# Side-chain swaps in a minibinder against a response regulatory domain-containing protein

The target is a response regulatory domain-containing protein.

Target sequence: MEFVHPLEPILIIDDTKSSRDYLNQILTDLGYEDILECEDFDCAKPLLSEKSPKVIFLDVEIPDSEGSDILTYINNRYPHIHVVICFGHNSFENVENTWELGAKGVIAKPFNVQKVDTVMKRLELIE

Starting binder sequence: SRARRERRARFVAFLRDYIAGEVPPRPTKEQREILGFFAAFDLEELERLLVALEAIAREEAAQ

The two are predicted to dock like this:
């Protein structure tokens, strides 16, 4: 019997390779296997329909106005995708806006296993 | 807008109560969603968020 995790595929959108690699490693350590990566939204956009990701980790250090536009686009077109916003600690004032726009979670960088596990466990309860 | 300011005010008030350990015994659906949204924040991160949101609210009230 093949097991498919209900929160896979996971899509990471982050223009920084070291951040993508680190988050991928954390998710792999937590037991997730189907992980997709993009450096920008042009890469990610076709994957939304082609791969049907269940969770997106979206880095807001992709320009702030683009981040809000990306979140709005996903929630209008793919309202079942759980979007988790990843913030640097100098962007806390924008966090309430991402909740209002429909994001399902937020992580203050730097990532660690506990933060990612907590978010994924929370999303499993929503799913 | 007025609705956005009112949502922020409810958000800030709930977060302040949560940090103080004064969460209502039966939180609303909105309050449960807020708690879930910030589930990965530790207390220090929540306190910094509260400070940032309160600053925004003060700026809006001054206009």
């Amino acid at each position: 019997m093949e097991f498919v995790h209900p929160l896979e595929p996971i899509l990471i959108i982050d223009d920084t390779k070291s951040s993508r690699d680190y988050l991928n490693q954390i998710l792999t350590d937590l037991g997730y296997e189907d992980i997709l990566e993009c450096e920008d939204f042009d890469c990610a956009k076709p994957l939304l329909s082609e791969k049907s990701p269940k969770v997106i980790f979206l880095d807001v250090e992709i320009p702030d106005s683009e981040g809000s536009d990306i979140l709005t686009y996903i929630n209008n077109r793919y309202p079942h995708i759980h979007v988790v916003i990843c913030f640097g600690h100098n962007s806390f004032e924008n966090v309430e806006n991402t909740w209002e726009l429909g994001a399902k979670g937020v992580i203050a960088k730097p990532f660690n296993v506990q933060k990612v596990d907590t978010v994924m466990k929370r999303l499993e309860l929503i799913e | 807008s007025r609705a956005r300011r009112e949502r922020r005010a409810r958000f800030v008030a709930f977060l302040r109560d949560y940090i103080a350990g004064e969460v209502p015994p039966r939180p609303t659906k909105e309050q449960r969603e807020i708690l879930g949204f910030f589930a990965a924040f530790d207390l220090e991160e929540l306190e910094r968020l509260l400070v940032a949101l309160e600053a925004i609210a003060r700026e809006e009230a001054a206009q």

All structures and binding effects described here are computed predictions, not measurements.

## Round 1: E45→P

Binder E45, in helix 3, lies against target F92 and forms a salt bridge with target K115. As a result of E45→P, much of the predicted affinity is lost, and the starting design remains the parent. The binder can no longer be placed reliably. Proline removes the charge and probably also distorts the helix.

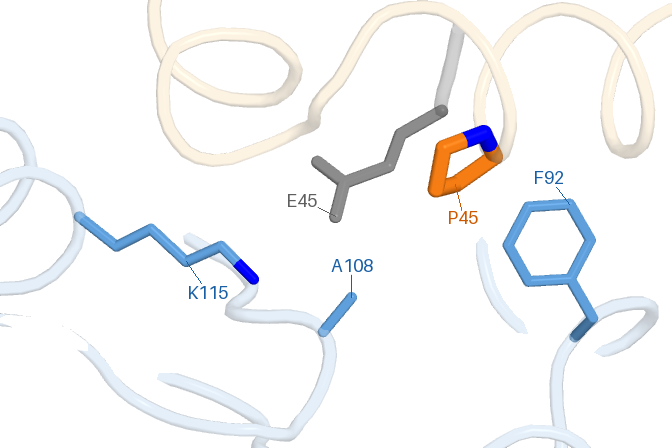
E45→P, with the old side chain in gray, the new one in orange, and target F92, A108 and K115 in blue. Throughout, dashed lines are the polar contacts of just the one model drawn; the discussion ignores those that don't recur across predictions.

## Round 2: E33→D

Binder E33, in helix 2, only grazes target W99 and R122. With E33→D introduced, predicted affinity holds steady, and the swap is not kept. Aspartate rests against target W99, but shortening a peripheral acid seems to matter little.

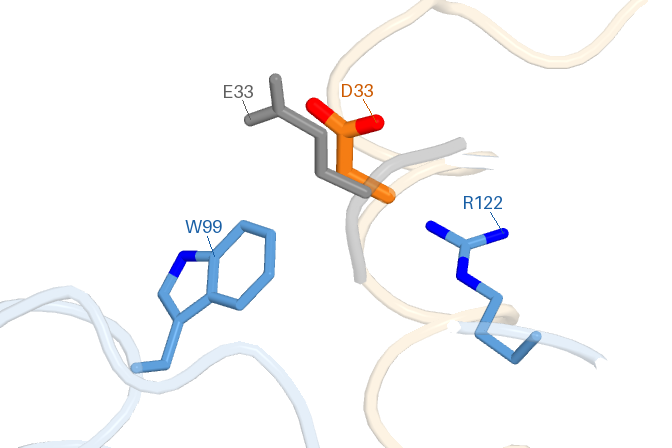
E33→D beside target W99 and R122.

## Round 3: A40→G

Binder A40, in the loop after helix 2, touches target K115. After A40→G, the binder shows a predicted gain in affinity and becomes the parent. G40 forms backbone-to-backbone hydrogen bonds with target V106 and A108, while binder F11 and E30 lose contact with target E96 and W99, respectively. Glycine's small size and flexibility probably let the loop approach the target strand.

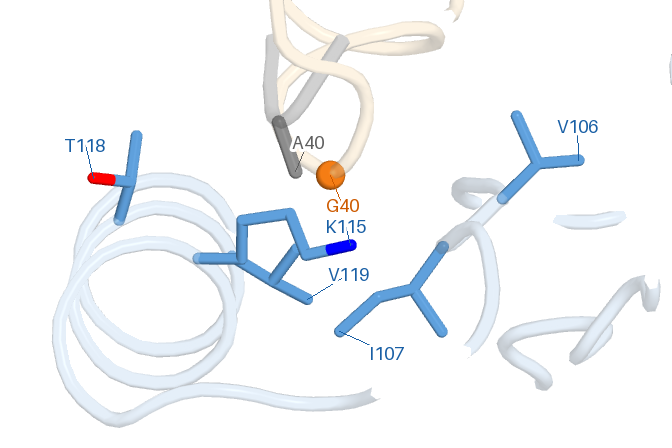
A40→G near target V106, I107 and K115.

## Round 4: L49→Q

Binder L49, in helix 3, sits against target F92 and V95. L49→Q is expected to weaken the complex greatly. Glutamine still touches V95 and hydrogen-bonds to the target E93 backbone, but the F92 contact and the backbone bonds of binder G40 disappear. A polar amide likely suits this hydrophobic patch poorly.

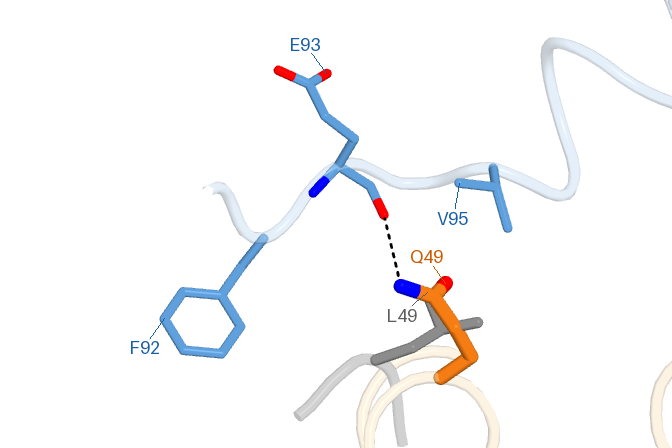
L49→Q with target F92, E93 and V95.

## Round 5: F41→L

Binder F41, in the loop, contacts target F92, V106, I107 and A108. With F41→L in place, predicted binding is about the same as for the parent, which is retained. Leucine exchanges target F92 for F87, and binder R4 trades its salt bridge with target E100 for a hydrogen bond to target N97. These and other shifts may cancel out.

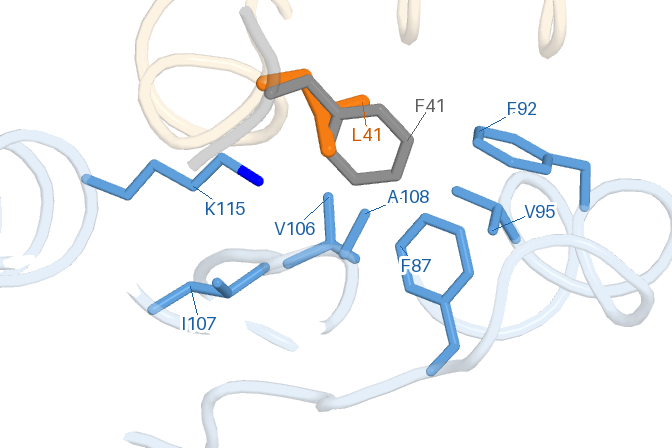
F41→L among target F87, F92, V106, I107 and A108.

## Round 6: F37→L

Binder F37, in helix 2, nestles against target W99 and A103 through V106, and its backbone hydrogen-bonds to that of V106. In the presence of F37→L, modelled binding appears diminished. Leucine keeps these partners, but binder G40 loses its bonds to the target strand. The larger ring may fill the site better and help position the loop.

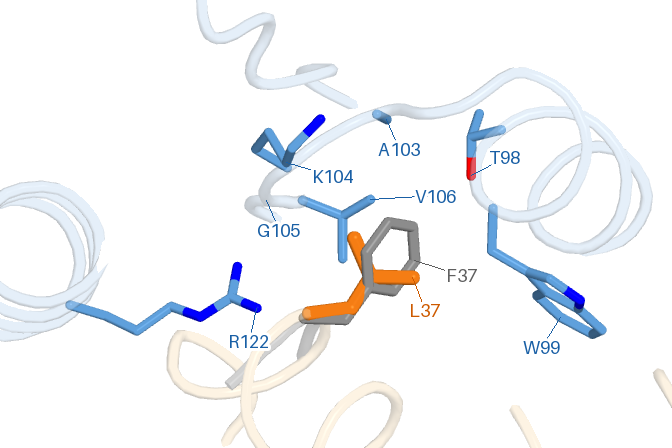
F37→L against target W99 and A103 through V106.

## Round 7: E45→Q

Binder E45 touches target F92 and A108 and pairs with target K115. As a result of E45→Q, predicted affinity drops. Glutamine keeps the same neighbours, but the salt bridge becomes a neutral hydrogen bond. Because the side chains are so similar in shape, the missing charge is the likely cause.

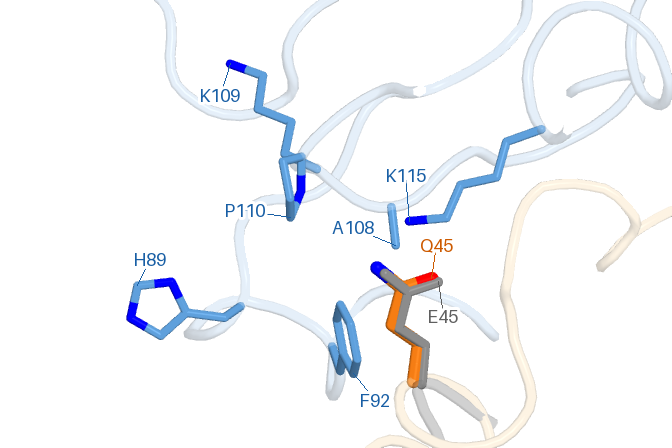
E45→Q beside target F92, A108 and K115.

## Round 8: G36→Y

Binder G36, in helix 2, makes only marginal contact with target R122. With G36→Y introduced, computed affinity falls. Tyrosine reaches target R122, L125 and I126, while binder F38 leaves target V95 and V106 and binder R4 loses its salt bridge. The added bulk may shift the binder at a cost that the new contacts do not repay.

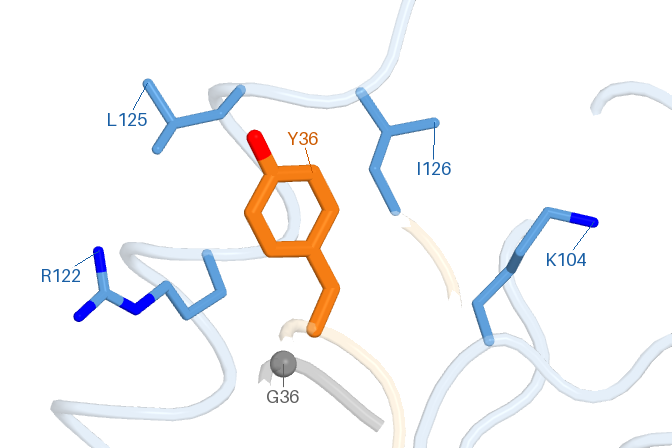
G36→Y near target R122, L125 and I126.

## Round 9: L35→Q

Binder L35, in helix 2, has no lasting contact with the target. After L35→Q, the binder shows a predicted gain in affinity, and the swap joins A40→G in the parent. Glutamine has no lasting contact either. Binder F11 and E30 regain target E96 and W99, respectively, and binder R4 switches its polar contact to target N97. Similar shifts bring no benefit in round 5, so the contacts do not explain this result.

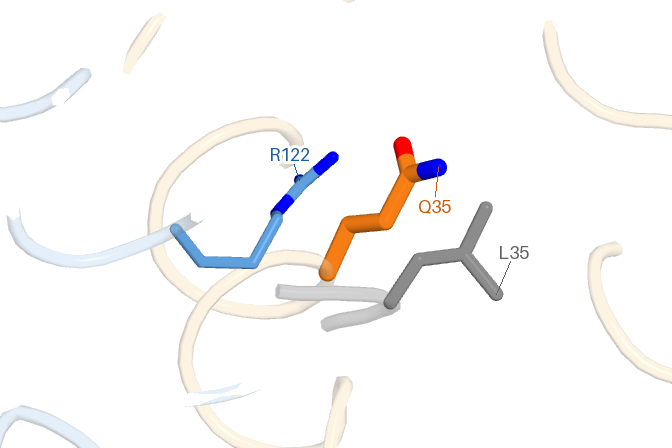
L35→Q shown with target R122.

## Round 10: E45→Q

In the new parent, binder E45 still meets target F92 and A108 and forms its salt bridge with target K115. Here E45→Q is expected to weaken the complex severely. No dependable binding geometry emerges, so new contacts cannot be assigned. Together with round 7, this suggests that the negative charge helps anchor helix 3.

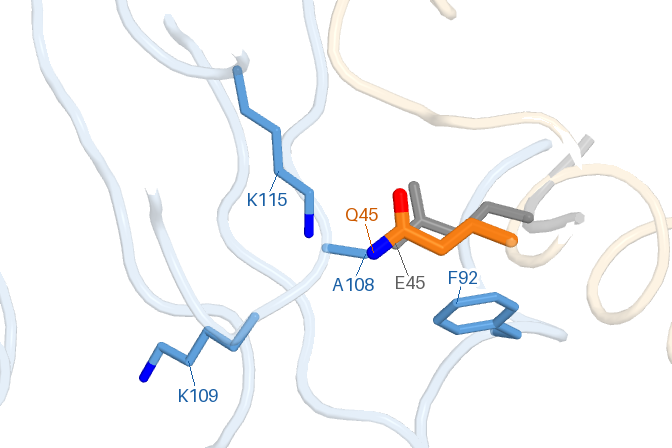
E45→Q with target F92, A108, K109 and K115.

## Round 11: F37→I

Binder F37 now contacts target V95, T98, W99 and A103 through V106. With F37→I in place, predicted binding is far weaker than for the parent. Isoleucine preserves the backbone bond but loses target V95, T98, A103 and K104. A side chain that branches next to the backbone probably cannot match the ring's reach.

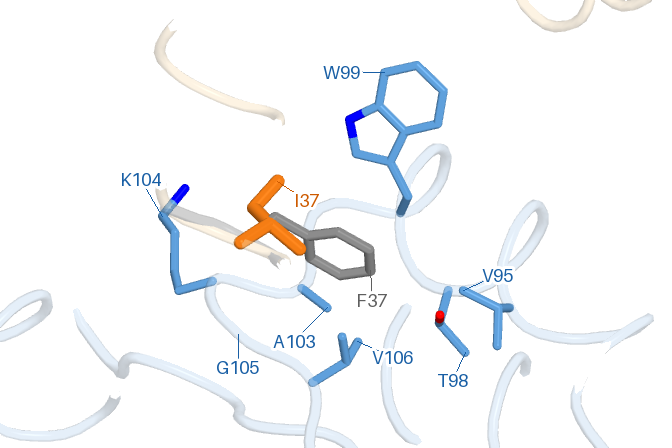
F37→I among target V95, T98, W99 and A103 through V106.

## Round 12: F41→L

Binder F41 lies against target F92, V106, I107 and A108, this time in a parent carrying Q35. In the presence of F41→L, modelled binding appears enhanced, and the swap is carried forward. Leucine contacts target F87, V106 and I107, and binder R4 recovers its salt bridge with target E100. The smaller side chain may fit better beside the target strands, though round 5 suggests that this depends on the surrounding binder sequence.

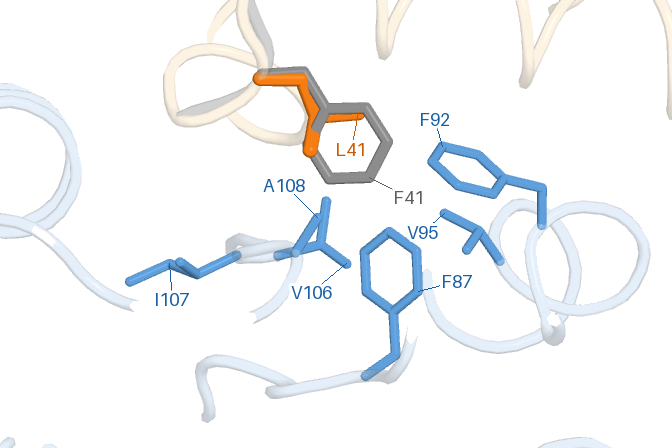
F41→L beside target F87, F92, V106 and I107.

## Round 13: F37→I

With L41 in the parent, binder F37 touches target V95, W99, A103, G105 and V106. As a result of F37→I, predicted affinity drops sharply. Isoleucine picks up target K104 and keeps the backbone bond, but gives up packing with target V95, A103 and V106. New contacts from neighbouring binder F38 apparently cannot compensate.

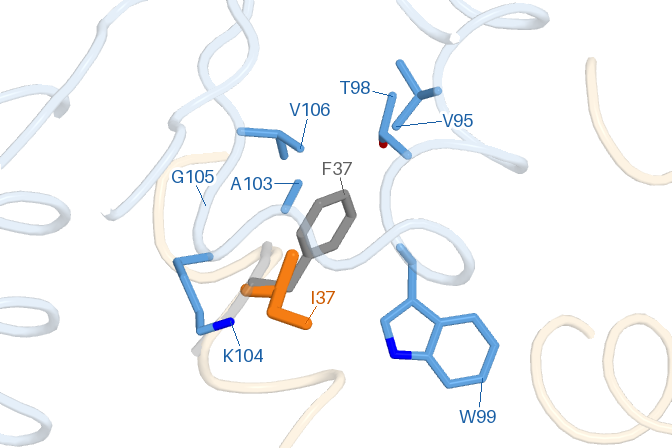
F37→I with target V95, W99, A103, K104 and V106.

## Round 14: L49→Q

Binder L49 still covers target F92 and V95. With L49→Q introduced, computed affinity falls. Glutamine retains only V95. Target F92 drops out of reach just as in round 4, which supports a preference for a hydrophobic side chain here.

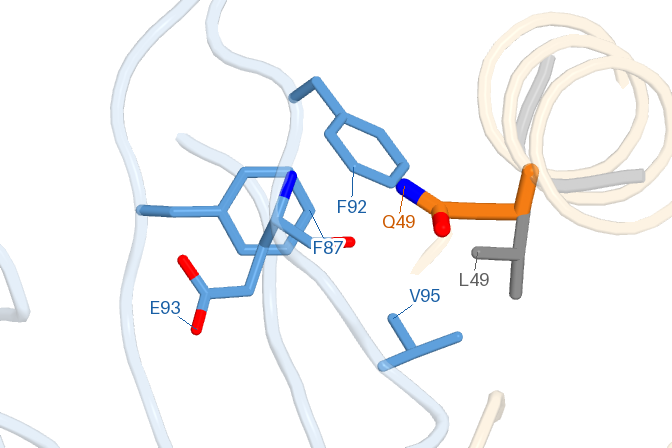
L49→Q near target F87, F92, E93 and V95.

## Round 15: I56→H

Binder I56, further along helix 3, leans on target E93. After I56→H, the binder shows a predicted loss in affinity relative to the parent. Histidine finds no consistent partner, and binder R4 loses its salt bridges with target E96 and E100. Isoleucine probably offers a better nonpolar surface for the carbon portion of the glutamate side chain.

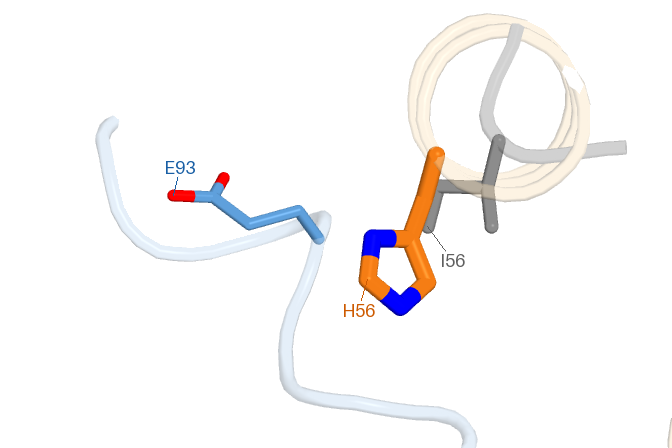
I56→H beside target E93.

## Round 16: F37→V

The ring of binder F37 spans target helix residues V95 and W99, loop residue A103, and strand residues G105 and V106. F37→V is expected to weaken the complex greatly. Valine makes the same reduced contacts as isoleucine in round 13. The backbone bond to target V106 survives, pointing to poorer side-chain filling as the cause.

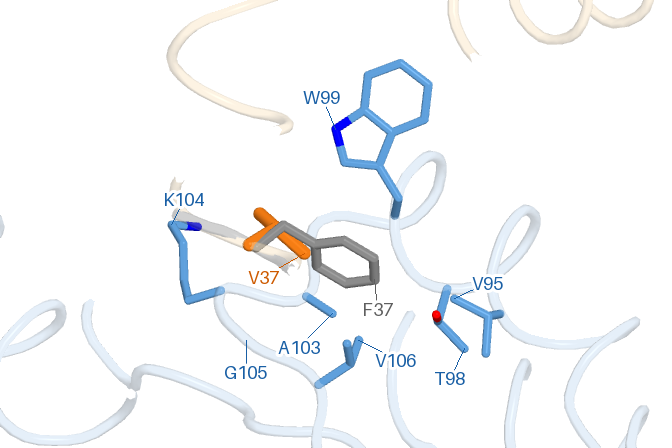
F37→V among target V95, W99, A103, G105 and V106.

## Round 17: A39→K

Binder A39, in the loop, just brushes target T118. With A39→K in place, predicted binding is about the same as for the parent, and the swap is not kept. Lysine lies along T118 but forms no salt bridge, so the extra contact probably adds little.

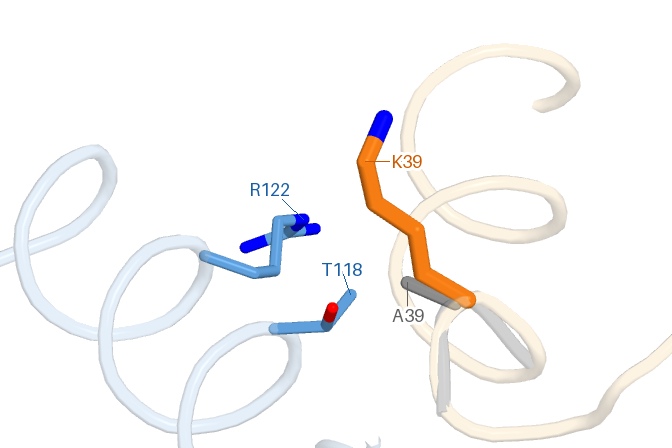
A39→K near target T118 and R122.

## Round 18: R7→Y

Binder R7, in helix 1, rests against target E100 and forms a salt bridge with it. In the presence of R7→Y, modelled binding appears greatly diminished. Tyrosine loses E100 and only skims target W99. Binder R8 gains a salt bridge with target E96, but this seemingly cannot replace the lost charge pair.

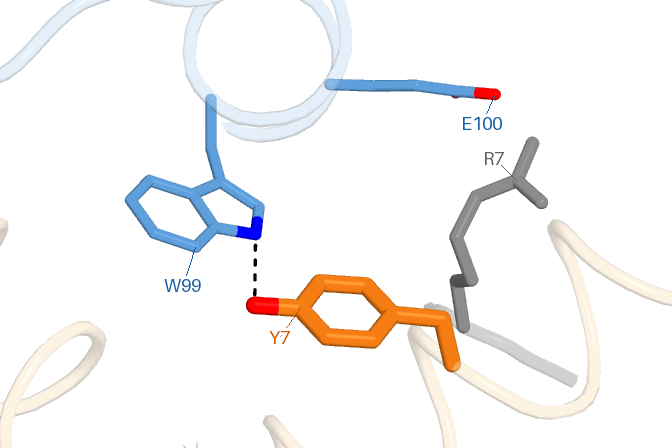
R7→Y with target W99 and E100.

## The best design and what the predictions favor

The best design is the parent from round 12, carrying L35→Q + A40→G + F41→L. It is predicted to bind far better than the start, and its interface is modelled with confidence.

Final binder sequence: SRARRERRARFVAFLRDYIAGEVPPRPTKEQREIQGFFAGLDLEELERLLVALEAIAREEAAQ

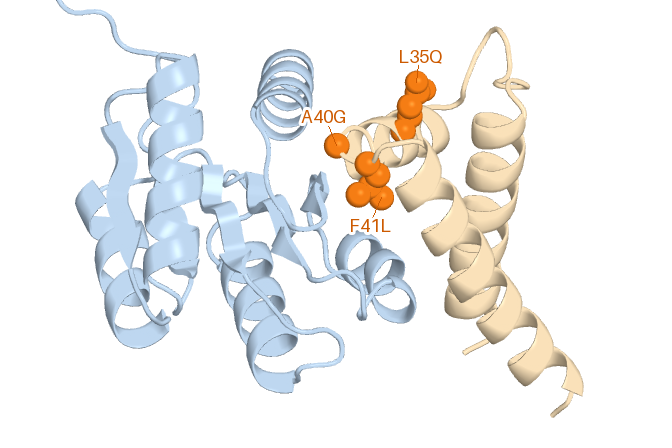
The final complex, with the target in pale blue, the binder in pale orange, and the side chains that differ from the start as orange spheres.

The predictions favor a hydrophobic centre flanked by charge pairs. Binder position 37 prefers phenylalanine between target W99 and the strand around V106. Binder L49 supplies nonpolar cover for target F92 and V95, as binder I56 does for target E93. On the flanks, the favored residues are glutamate at binder position 45, facing target K115, and arginine at position 7, facing target E100.

In and near the binder loop, the predictions favor glycine at 40, glutamine at 35 and, with both present, leucine at 41. The reasons are less certain here: Q35 has no persistent target contact, and the backbone bonds first seen for G40 are not among the final design's steady contacts.

The swaps to avoid in the binder are smaller aliphatic residues at 37, polar replacements at 49 or 56, loss of charge at 7 or 45, and a bulky ring at 36.